# Designing a minibinder against a DUF86 protein

A tryptophan sits among leucines and charged side chains on a helical face of the DUF86-containing protein from Desulfofervidus auxilii. That face is the site for a 70-residue minibinder with two helices joined by an acidic loop. Every structure and binding outcome here is computed, and none is measured.

Target sequence: MILKERIIKERVKELKEVIENLKEISQLSQDEFVSSYKHYWLAERGLQLAAEILFDIGNHILAGYYKISAKDYEDILDKLKEMKVISPNLRNRLLGLGGFRNILVHEYLIIDRNKIYDELKTGLIDFEDFIKETISWLKKVK

Starting binder: MSDDDDDDEAFEVARIYREIRRLLQRVYESNDDGDDDDDDDDDGDPRREYRQDRMMEIFREMLEIVRRSQ

Structure prediction before any mutation:
């Protein structure tokens, strides 16, 4: 299978769009956020989508360039680190993203709105750094 | 018509939520063992691309709803 850089670049562009809009939501005060079902609902879906796009990008790189299959979401991140697509520091900051994504998609969706807000305030930088490191990797392998 | 904003918006939000749940249910049901999963995460499988594209469209719809209410 051949790496399709255009697909990866398109997914990166979509991830940037999602993150930029989530950053707008993160500018709300915590009280404003938890009292607005539309904002926390948007944040839940945006964070889920961001995680899924991140994993999709990772899978495209692993399968298309390195010919590696990952066992699950966290293994995608482990393999990306092993192949030096992402730094060990970033891998560590993304620890548990697979579990977080699974919580967001479970039928219960038992998610504390304050925890969603915390992810908006502290977690978006990790997605931004993933974008930067992926772009850097793409330039290196061209 | 769209003049009863609360009812129209609530209906629109409910429709979007159900669509998200349906998309997620396929992923959720395959999460552990992959019997009926979206096991095509690793390349350009049309089904996985469709789900990704649809999720982006839904996110943009949700953004529009939020922006209209501000």
């Amino acid at each position: 299978m051949i790496l399709k850089e255009r697909i990866i670049k398109e997914r990166v562009k979509e991830l940037k769009e999602v993150i930029e809009n989530l950053k707008e939501i993160s500018q709300l005060s915590q009280d404003e956020f938890v009292s607005s079902y539309k904002h926390y609902w948007l944040a839940e879906r945006g964070l889920q989508l961001a995680a899924e796009i991140l994993f999709d990008i990772g899978n495209h790189i692993l399968a298309g360039y390195y010919k590696i299959s990952a066992k699950d979401y966290e293994d995608i991140l482990d393999k990306l680190k092993e192949m030096k697509v992402i730094s060990p520091n970033l891998r560590n900051r993304l620890l548990g993203l697979g579990g977080f994504r699974n919580i967001l998609v479970h039928e219960y969706l038992i998610i504390d709105r304050n925890k969603i807000y915390d992810e908006l305030k502290t977690g978006l930088i990790d997605f931004e750094d993933f974008i930067k490191e992926t772009i850097s990797w793409l330039k290196k392998v061209k | 018509m769209s003049d009863d904003d609360d009812d129209d918006e609530a209906f629109e939000v409910a429709r979007i939520y159900r669509e998200i749940r349906r998309l997620l249910q396929r992923v959720y049901e395959s999460n552990d063992d992959g019997d009926d999963d979206d096991d095509d995460d690793d390349d350009g499988d049309p089904r996985r691309e469709y789900r990704q594209d649809r999720m982006m469209e839904i996110f943009r719809e949700m953004l529009e709803i939020v922006r209209r209410s501000q």

Substitutions are always in the binder, and each candidate is built from, and compared with, the best design so far.

1. True or false: changing methionine 62 to serine and glutamine 70 to tyrosine would cost the binder some binding. True, predicted binding is lost. Met62, in the second helix, rests against the target's Trp41, Leu42 and Arg45, while the terminal Gln70 hydrogen-bonds to its His39. The candidate cannot be placed reliably on the target. Serine probably leaves a greasy surface uncovered, but either substitution could be responsible.

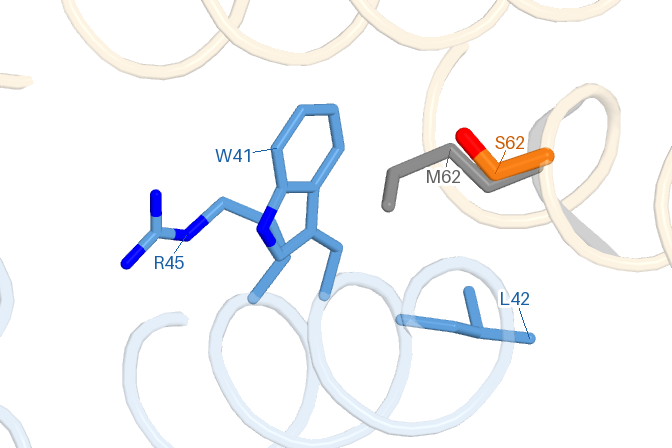
Methionine 62 to serine beside the target's Trp41, Leu42 and Arg45, with the old side chain gray, the new one orange and target residues blue. Here and below, any dashes link polar atoms that lie close in one sampled model; some don't hold up in repeat predictions, and the text doesn't count them.

2. Is methionine 56 to serine an upgrade? No, a predicted downgrade. Met56 stretches from the second helix across the target's Glu14, Glu17, Val18 and Leu49. With serine, no dependable binding arrangement emerges. A short, polar side chain presumably cannot replace methionine's flexible, nonpolar reach.

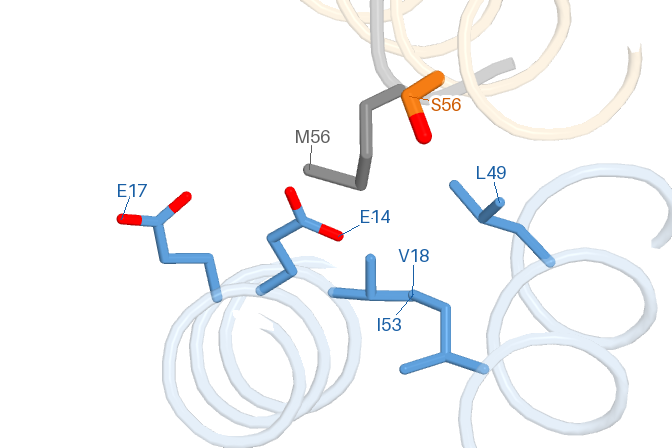
Methionine 56 to serine, with the target's Glu14, Glu17, Val18, Leu49 and Ile53.

3. Does methionine 62 to aspartate do anything to binding at all? Yes, it is predicted to weaken it. Aspartate might seem a partner for the target's Arg45, but the complex becomes uncertain. Like serine, it is short and polar, which suggests that Trp41 and Leu42 need nonpolar cover here.

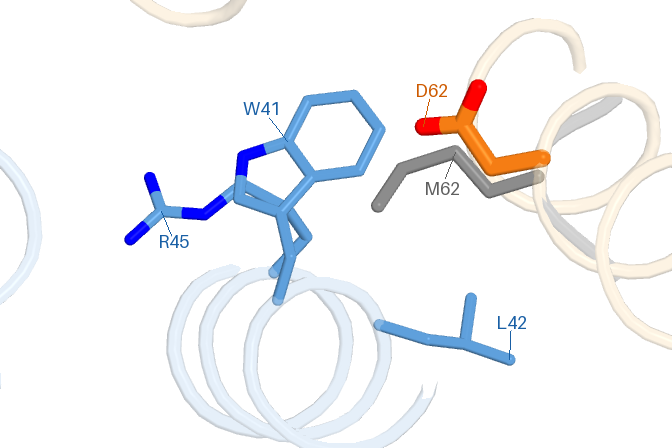
Methionine 62 to aspartate, with the target's Trp41, Leu42 and Arg45.

4. Does changing valine 13 to tyrosine and arginine 51 to proline leave binding intact? Yes, and it improves predicted binding. In the first helix, Val13 touches only the target's Trp41, whereas Tyr13 also reaches Tyr37 and Lys38 and hydrogen-bonds to the Lys38 backbone. Position 51 makes no lasting target contact before or after. The binder shifts, bringing its Tyr28 to the target's Glu52 and Arg101, and its Glu29 to His106. Tyrosine's ring and hydroxyl offer a plausible explanation, though neither substitution is tested alone. Both carry forward.

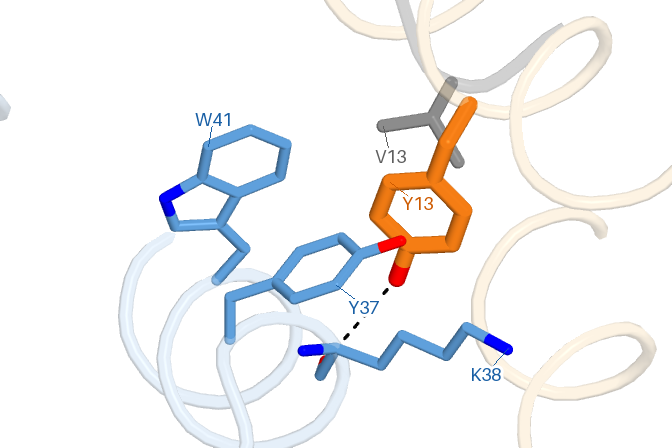
Valine 13 to tyrosine, with the target's Tyr37, Lys38 and Trp41.

5. What is the expected affinity change for valine 66 to proline? A large decrease. Val66, late in the second helix, nestles against the target's Lys38, His39 and Leu42. The proline candidate finds no convincing fit. Proline lacks the backbone NH that a helix uses for hydrogen bonding, so it probably distorts this stretch.

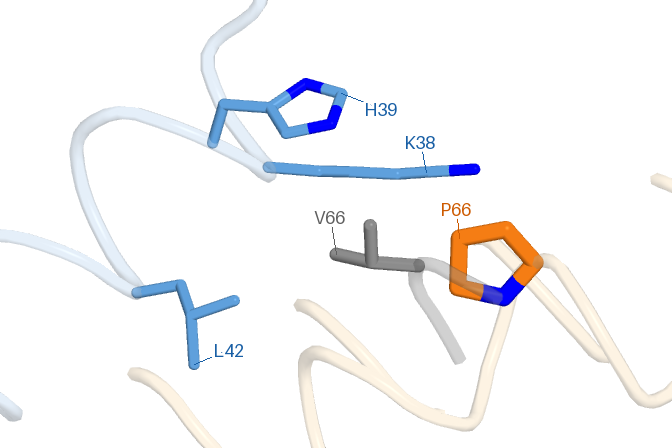
Valine 66 to proline, laid onto the earlier design's pose, with the target's Lys38, His39 and Leu42.

6. Consider tyrosine 17 to leucine together with methionine 56 to lysine. Does the pair raise, lower or preserve binding? It lowers predicted binding sharply. Tyr17 lies against the target's Trp41, and Met56 covers Val18 and Leu49 beside Glu14 and Glu17. The candidate's placement is unresolved, despite lysine's potential attraction to those glutamates. Lost aromatic contact or a charge on a nonpolar patch could be the cause; the effects cannot be separated.

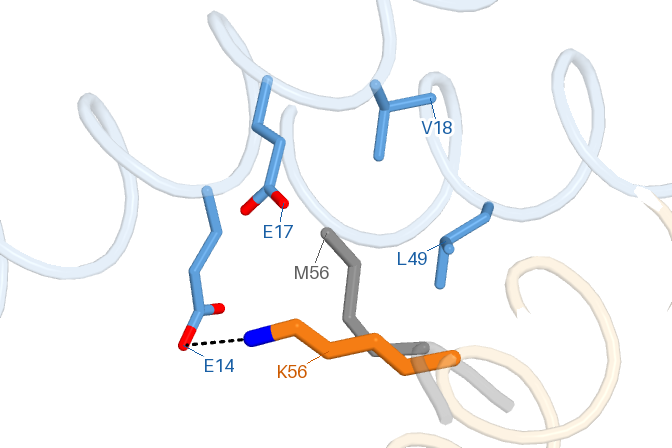
Methionine 56 to lysine, with the target's Glu14, Glu17, Val18 and Leu49.

7. True or false: serine 69 to threonine would cost the binder some binding. True, in the prediction. Both side chains hydrogen-bond to the target's Lys38 from the end of the second helix. However, the binder shifts, and its distant Tyr28 gives up the target's Glu52, Arg101 and Val105 while gaining His106. The cost may lie in that rearrangement, since the local bond survives.

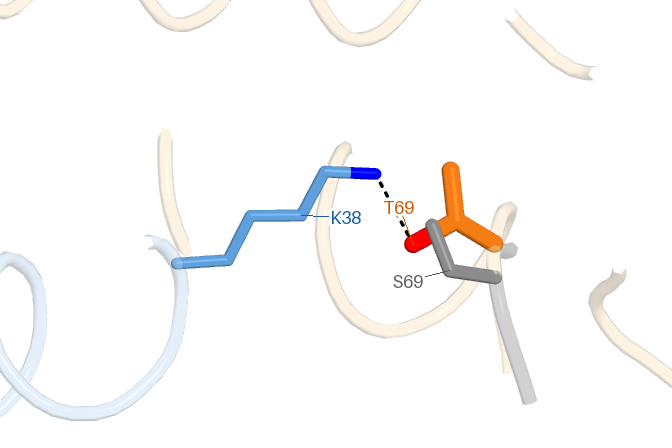
Serine 69 to threonine, with the target's Lys38.

8. Is aspartate 35 to isoleucine an upgrade? No, more of a predicted sidegrade. Asp35, in the loop, only grazes the target's Lys71. Isoleucine settles against Ala70, Lys71, Asp72 and Ile76, while the binder's Gln52 loses touch with the target's Ile53. Added contact from a presumably flexible loop may be worth little, and the substitution is not kept.

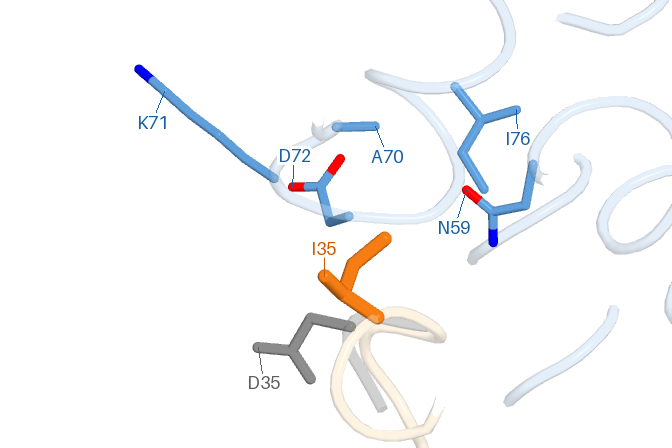
Aspartate 35 to isoleucine, with the target's Asn59, Ala70, Lys71, Asp72 and Ile76.

9. Does changing aspartate 32 to glutamate and aspartate 35 to asparagine do anything to binding at all? Not really, the pair is predicted to be neutral. Glu32 retains the loop's contacts and hydrogen bonds with the target's Asn102 and His106 but loses the salt bridge to Arg101. Asn35 adds a hydrogen bond to the target's Lys71 backbone, and the binder's Gln52 again leaves Ile53. These changes may cancel or simply matter little. Neither substitution stays.

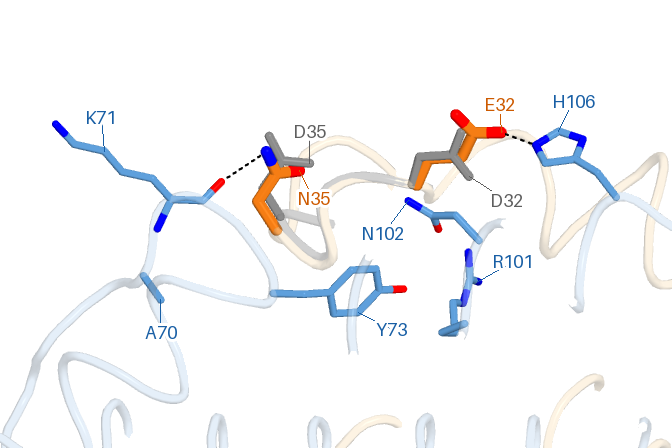
Aspartate 32 to glutamate and aspartate 35 to asparagine, with the target's Ala70, Lys71, Tyr73, Arg101, Asn102 and His106.

10. Does phenylalanine 59 to tyrosine leave binding intact? No, it severely impairs predicted binding. Phe59 projects from the second helix into a pocket lined by the target's Val18, Asn21, Leu42, Gly46 and Leu49. Tyrosine adds only a hydroxyl, yet no trustworthy complex results. The largely nonpolar pocket probably lacks room or a hydrogen-bond partner for it.

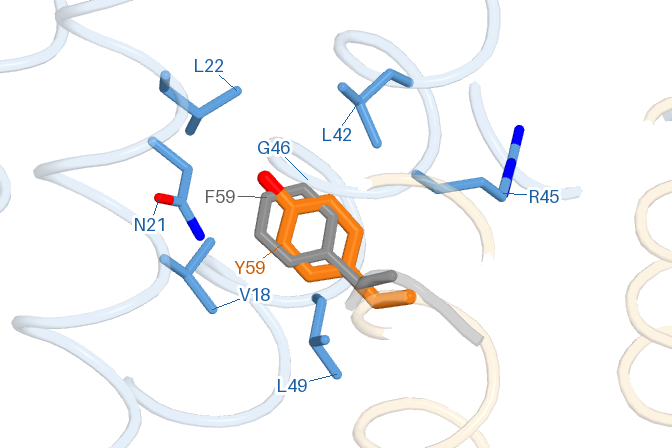
Phenylalanine 59 to tyrosine, with the target's Val18, Asn21, Leu22, Leu42, Arg45, Gly46 and Leu49.

11. What is the expected affinity change for aspartate 53 to asparagine? None to speak of. Asp53, in the second helix, sits near the like-charged Glu14 of the target. Asparagine removes that repulsion but finds no stable partner. As the binder shifts, it gains contacts with the target's Asp56 and Arg45 and loses others at Tyr73, Arg101 and His106, perhaps an even trade. Asp53 remains.

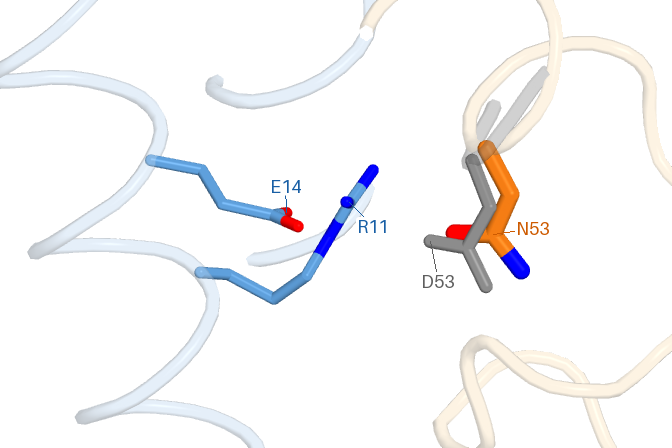
Aspartate 53 to asparagine, with the target's Arg11 and Glu14.

12. Consider isoleucine 20 to phenylalanine. Does it raise, lower or preserve binding? It raises predicted binding. Ile20, in the first helix, meets the target's Arg45, and the larger ring extends to Leu49 as well. The binder resettles: its Tyr17 reaches Arg45 and its Leu24 reaches the target's Gln48 and Glu52, while its Tyr28 and Glu29 lose the contacts gained in candidate 4. Fuller packing at the center seems to outweigh losses at the edge. Phe20 carries forward.

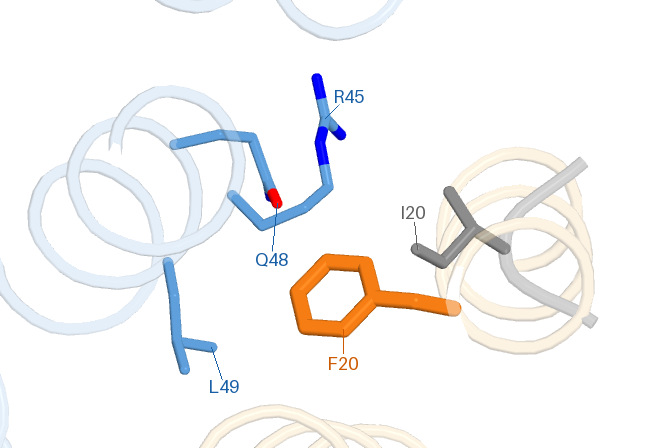
Isoleucine 20 to phenylalanine, with the target's Arg45, Gln48 and Leu49.

13. True or false: arginine 60 to asparagine would cost the binder some binding. False; predicted binding is retained. Arg60, in the second helix, forms a salt bridge with the target's Glu17, whereas asparagine merely brushes Asn21. The bridge may be exposed enough that water competes for both charges. With nothing gained, Arg60 stays.

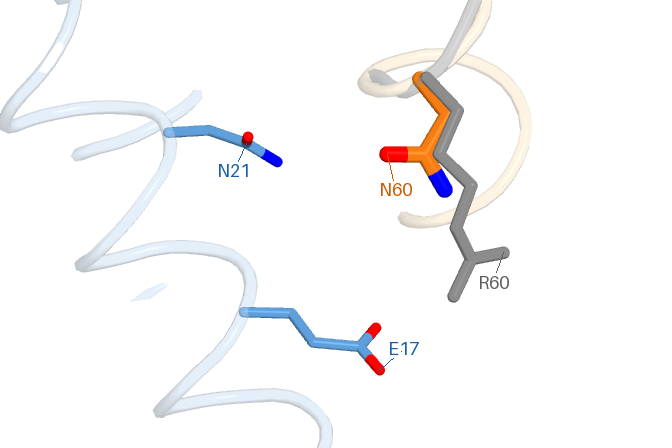
Arginine 60 to asparagine, with the target's Glu17 and Asn21.

14. Is arginine 67 to alanine an upgrade? No, it is computed to be a sidegrade. Arg67, near the end of the same helix, hydrogen-bonds to the target's Asn21 and pairs with its Glu24. Alanine keeps neither interaction, so these polar links also appear dispensable. The best design so far is unchanged.

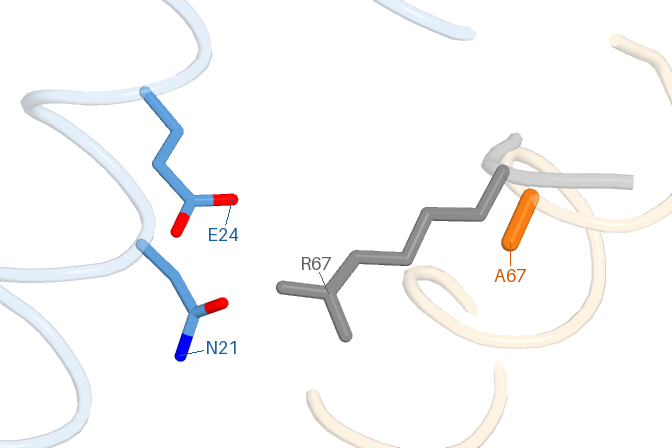
Arginine 67 to alanine, with the target's Asn21 and Glu24.

15. Does valine 66 to isoleucine do anything to binding at all? Yes, it strengthens modelled binding. Isoleucine meets the same target residues as valine: Lys38, His39 and Leu42. Elsewhere, the binder's Leu24, Met55 and Phe59 gain contact with the target's Arg45, Leu49 and Leu22, respectively, while its Met62 loses Arg45. The extra carbon probably fills the space better and, unlike proline, preserves the helix. Ile66 is kept.

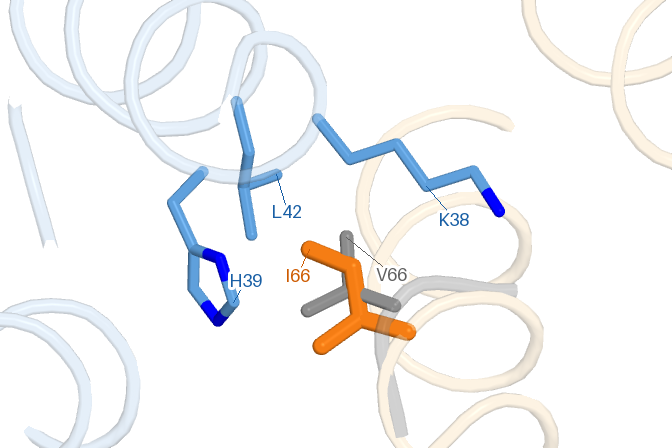
Valine 66 to isoleucine, with the target's Lys38, His39 and Leu42.

16. Does changing leucine 24 to phenylalanine and tyrosine 28 to serine leave binding intact? No, it impairs predicted binding. In the first helix, Leu24 contacts the target's Arg45, Gln48 and Leu49; phenylalanine keeps only Gln48 and adds Glu52. Tyr28 lies along the target's Arg101, Asn102 and Val105, hydrogen-bonding to Asn102; serine keeps Val105 and bonds to Arg101 instead. The binder's Arg21 gains a hydrogen bond to the target's Glu107 backbone. Lost packing at either position could explain the decline.

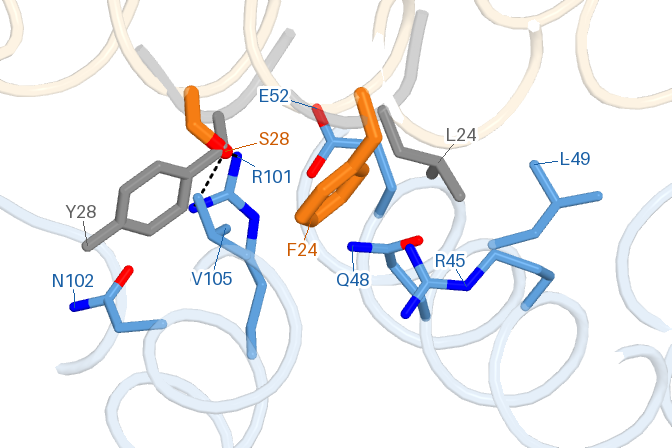
Leucine 24 to phenylalanine and tyrosine 28 to serine, with the target's Arg45, Gln48, Leu49, Glu52, Arg101, Asn102 and Val105.

17. What is the expected affinity change for glutamine 52 to leucine? An increase. From the second helix, the binder's Gln52 only skims the target's Arg11, Glu52, Ile53 and Asp56, whereas leucine sits snugly against them. It likely suits Ile53 and the carbon stems of the charged residues. The binder's Tyr17, Phe20 and Leu24 also gain interactions with the target's Arg45, Gln48 and Val105, respectively, though its Arg21 and Leu24 leave Arg45. Leu52 is kept.

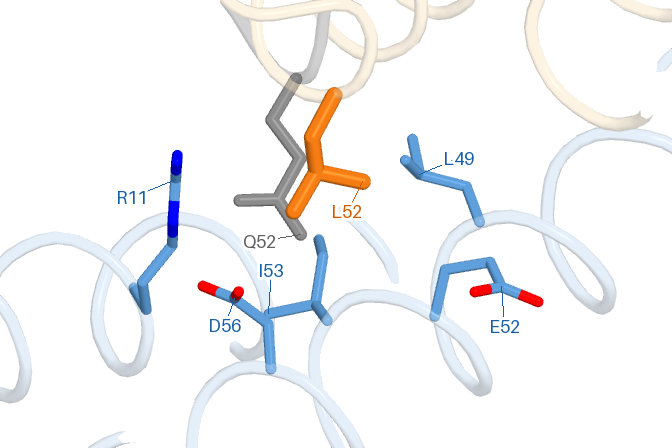
Glutamine 52 to leucine, with the target's Arg11, Leu49, Glu52, Ile53 and Asp56.

Candidate 17 is the best design overall, carrying Tyr13, Phe20, Pro51, Leu52 and Ile66. It is predicted to bind far better than the start, with a confidently modelled interface.

Final binder: MSDDDDDDEAFEYARIYREFRRLLQRVYESNDDGDDDDDDDDDGDPRREYPLDRMMEIFREMLEIIRRSQ

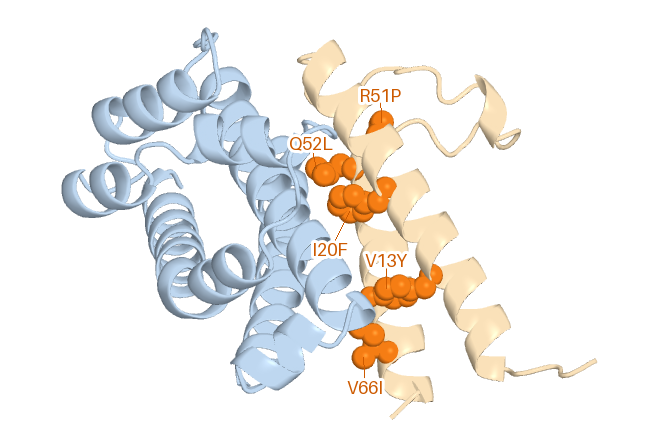
The final complex, with the target pale blue, the binder pale orange and side chains that differ from the start as orange spheres.

The predictions favor two helices that cover the target's Trp41, Leu42, Arg45 and Leu49 with well-fitted, mostly nonpolar side chains. On the binder's second helix, that means leucine at 52, methionine at 56 and 62, phenylalanine at 59 and isoleucine at 66. On the first, they favor phenylalanine at 20, along with tyrosine at 13, 17 and 28 and leucine at 24, although those last positions were only changed in pairs.

They disfavor short polar residues at binder positions 56 and 62, a hydroxyl on the ring at 59, proline at 66 and threonine at 69. Extra loop contacts and removal of the charge at 53 bring no predicted benefit, and the salt bridges from 60 and 67 can each be spared. Close packing along the helices appears to matter most.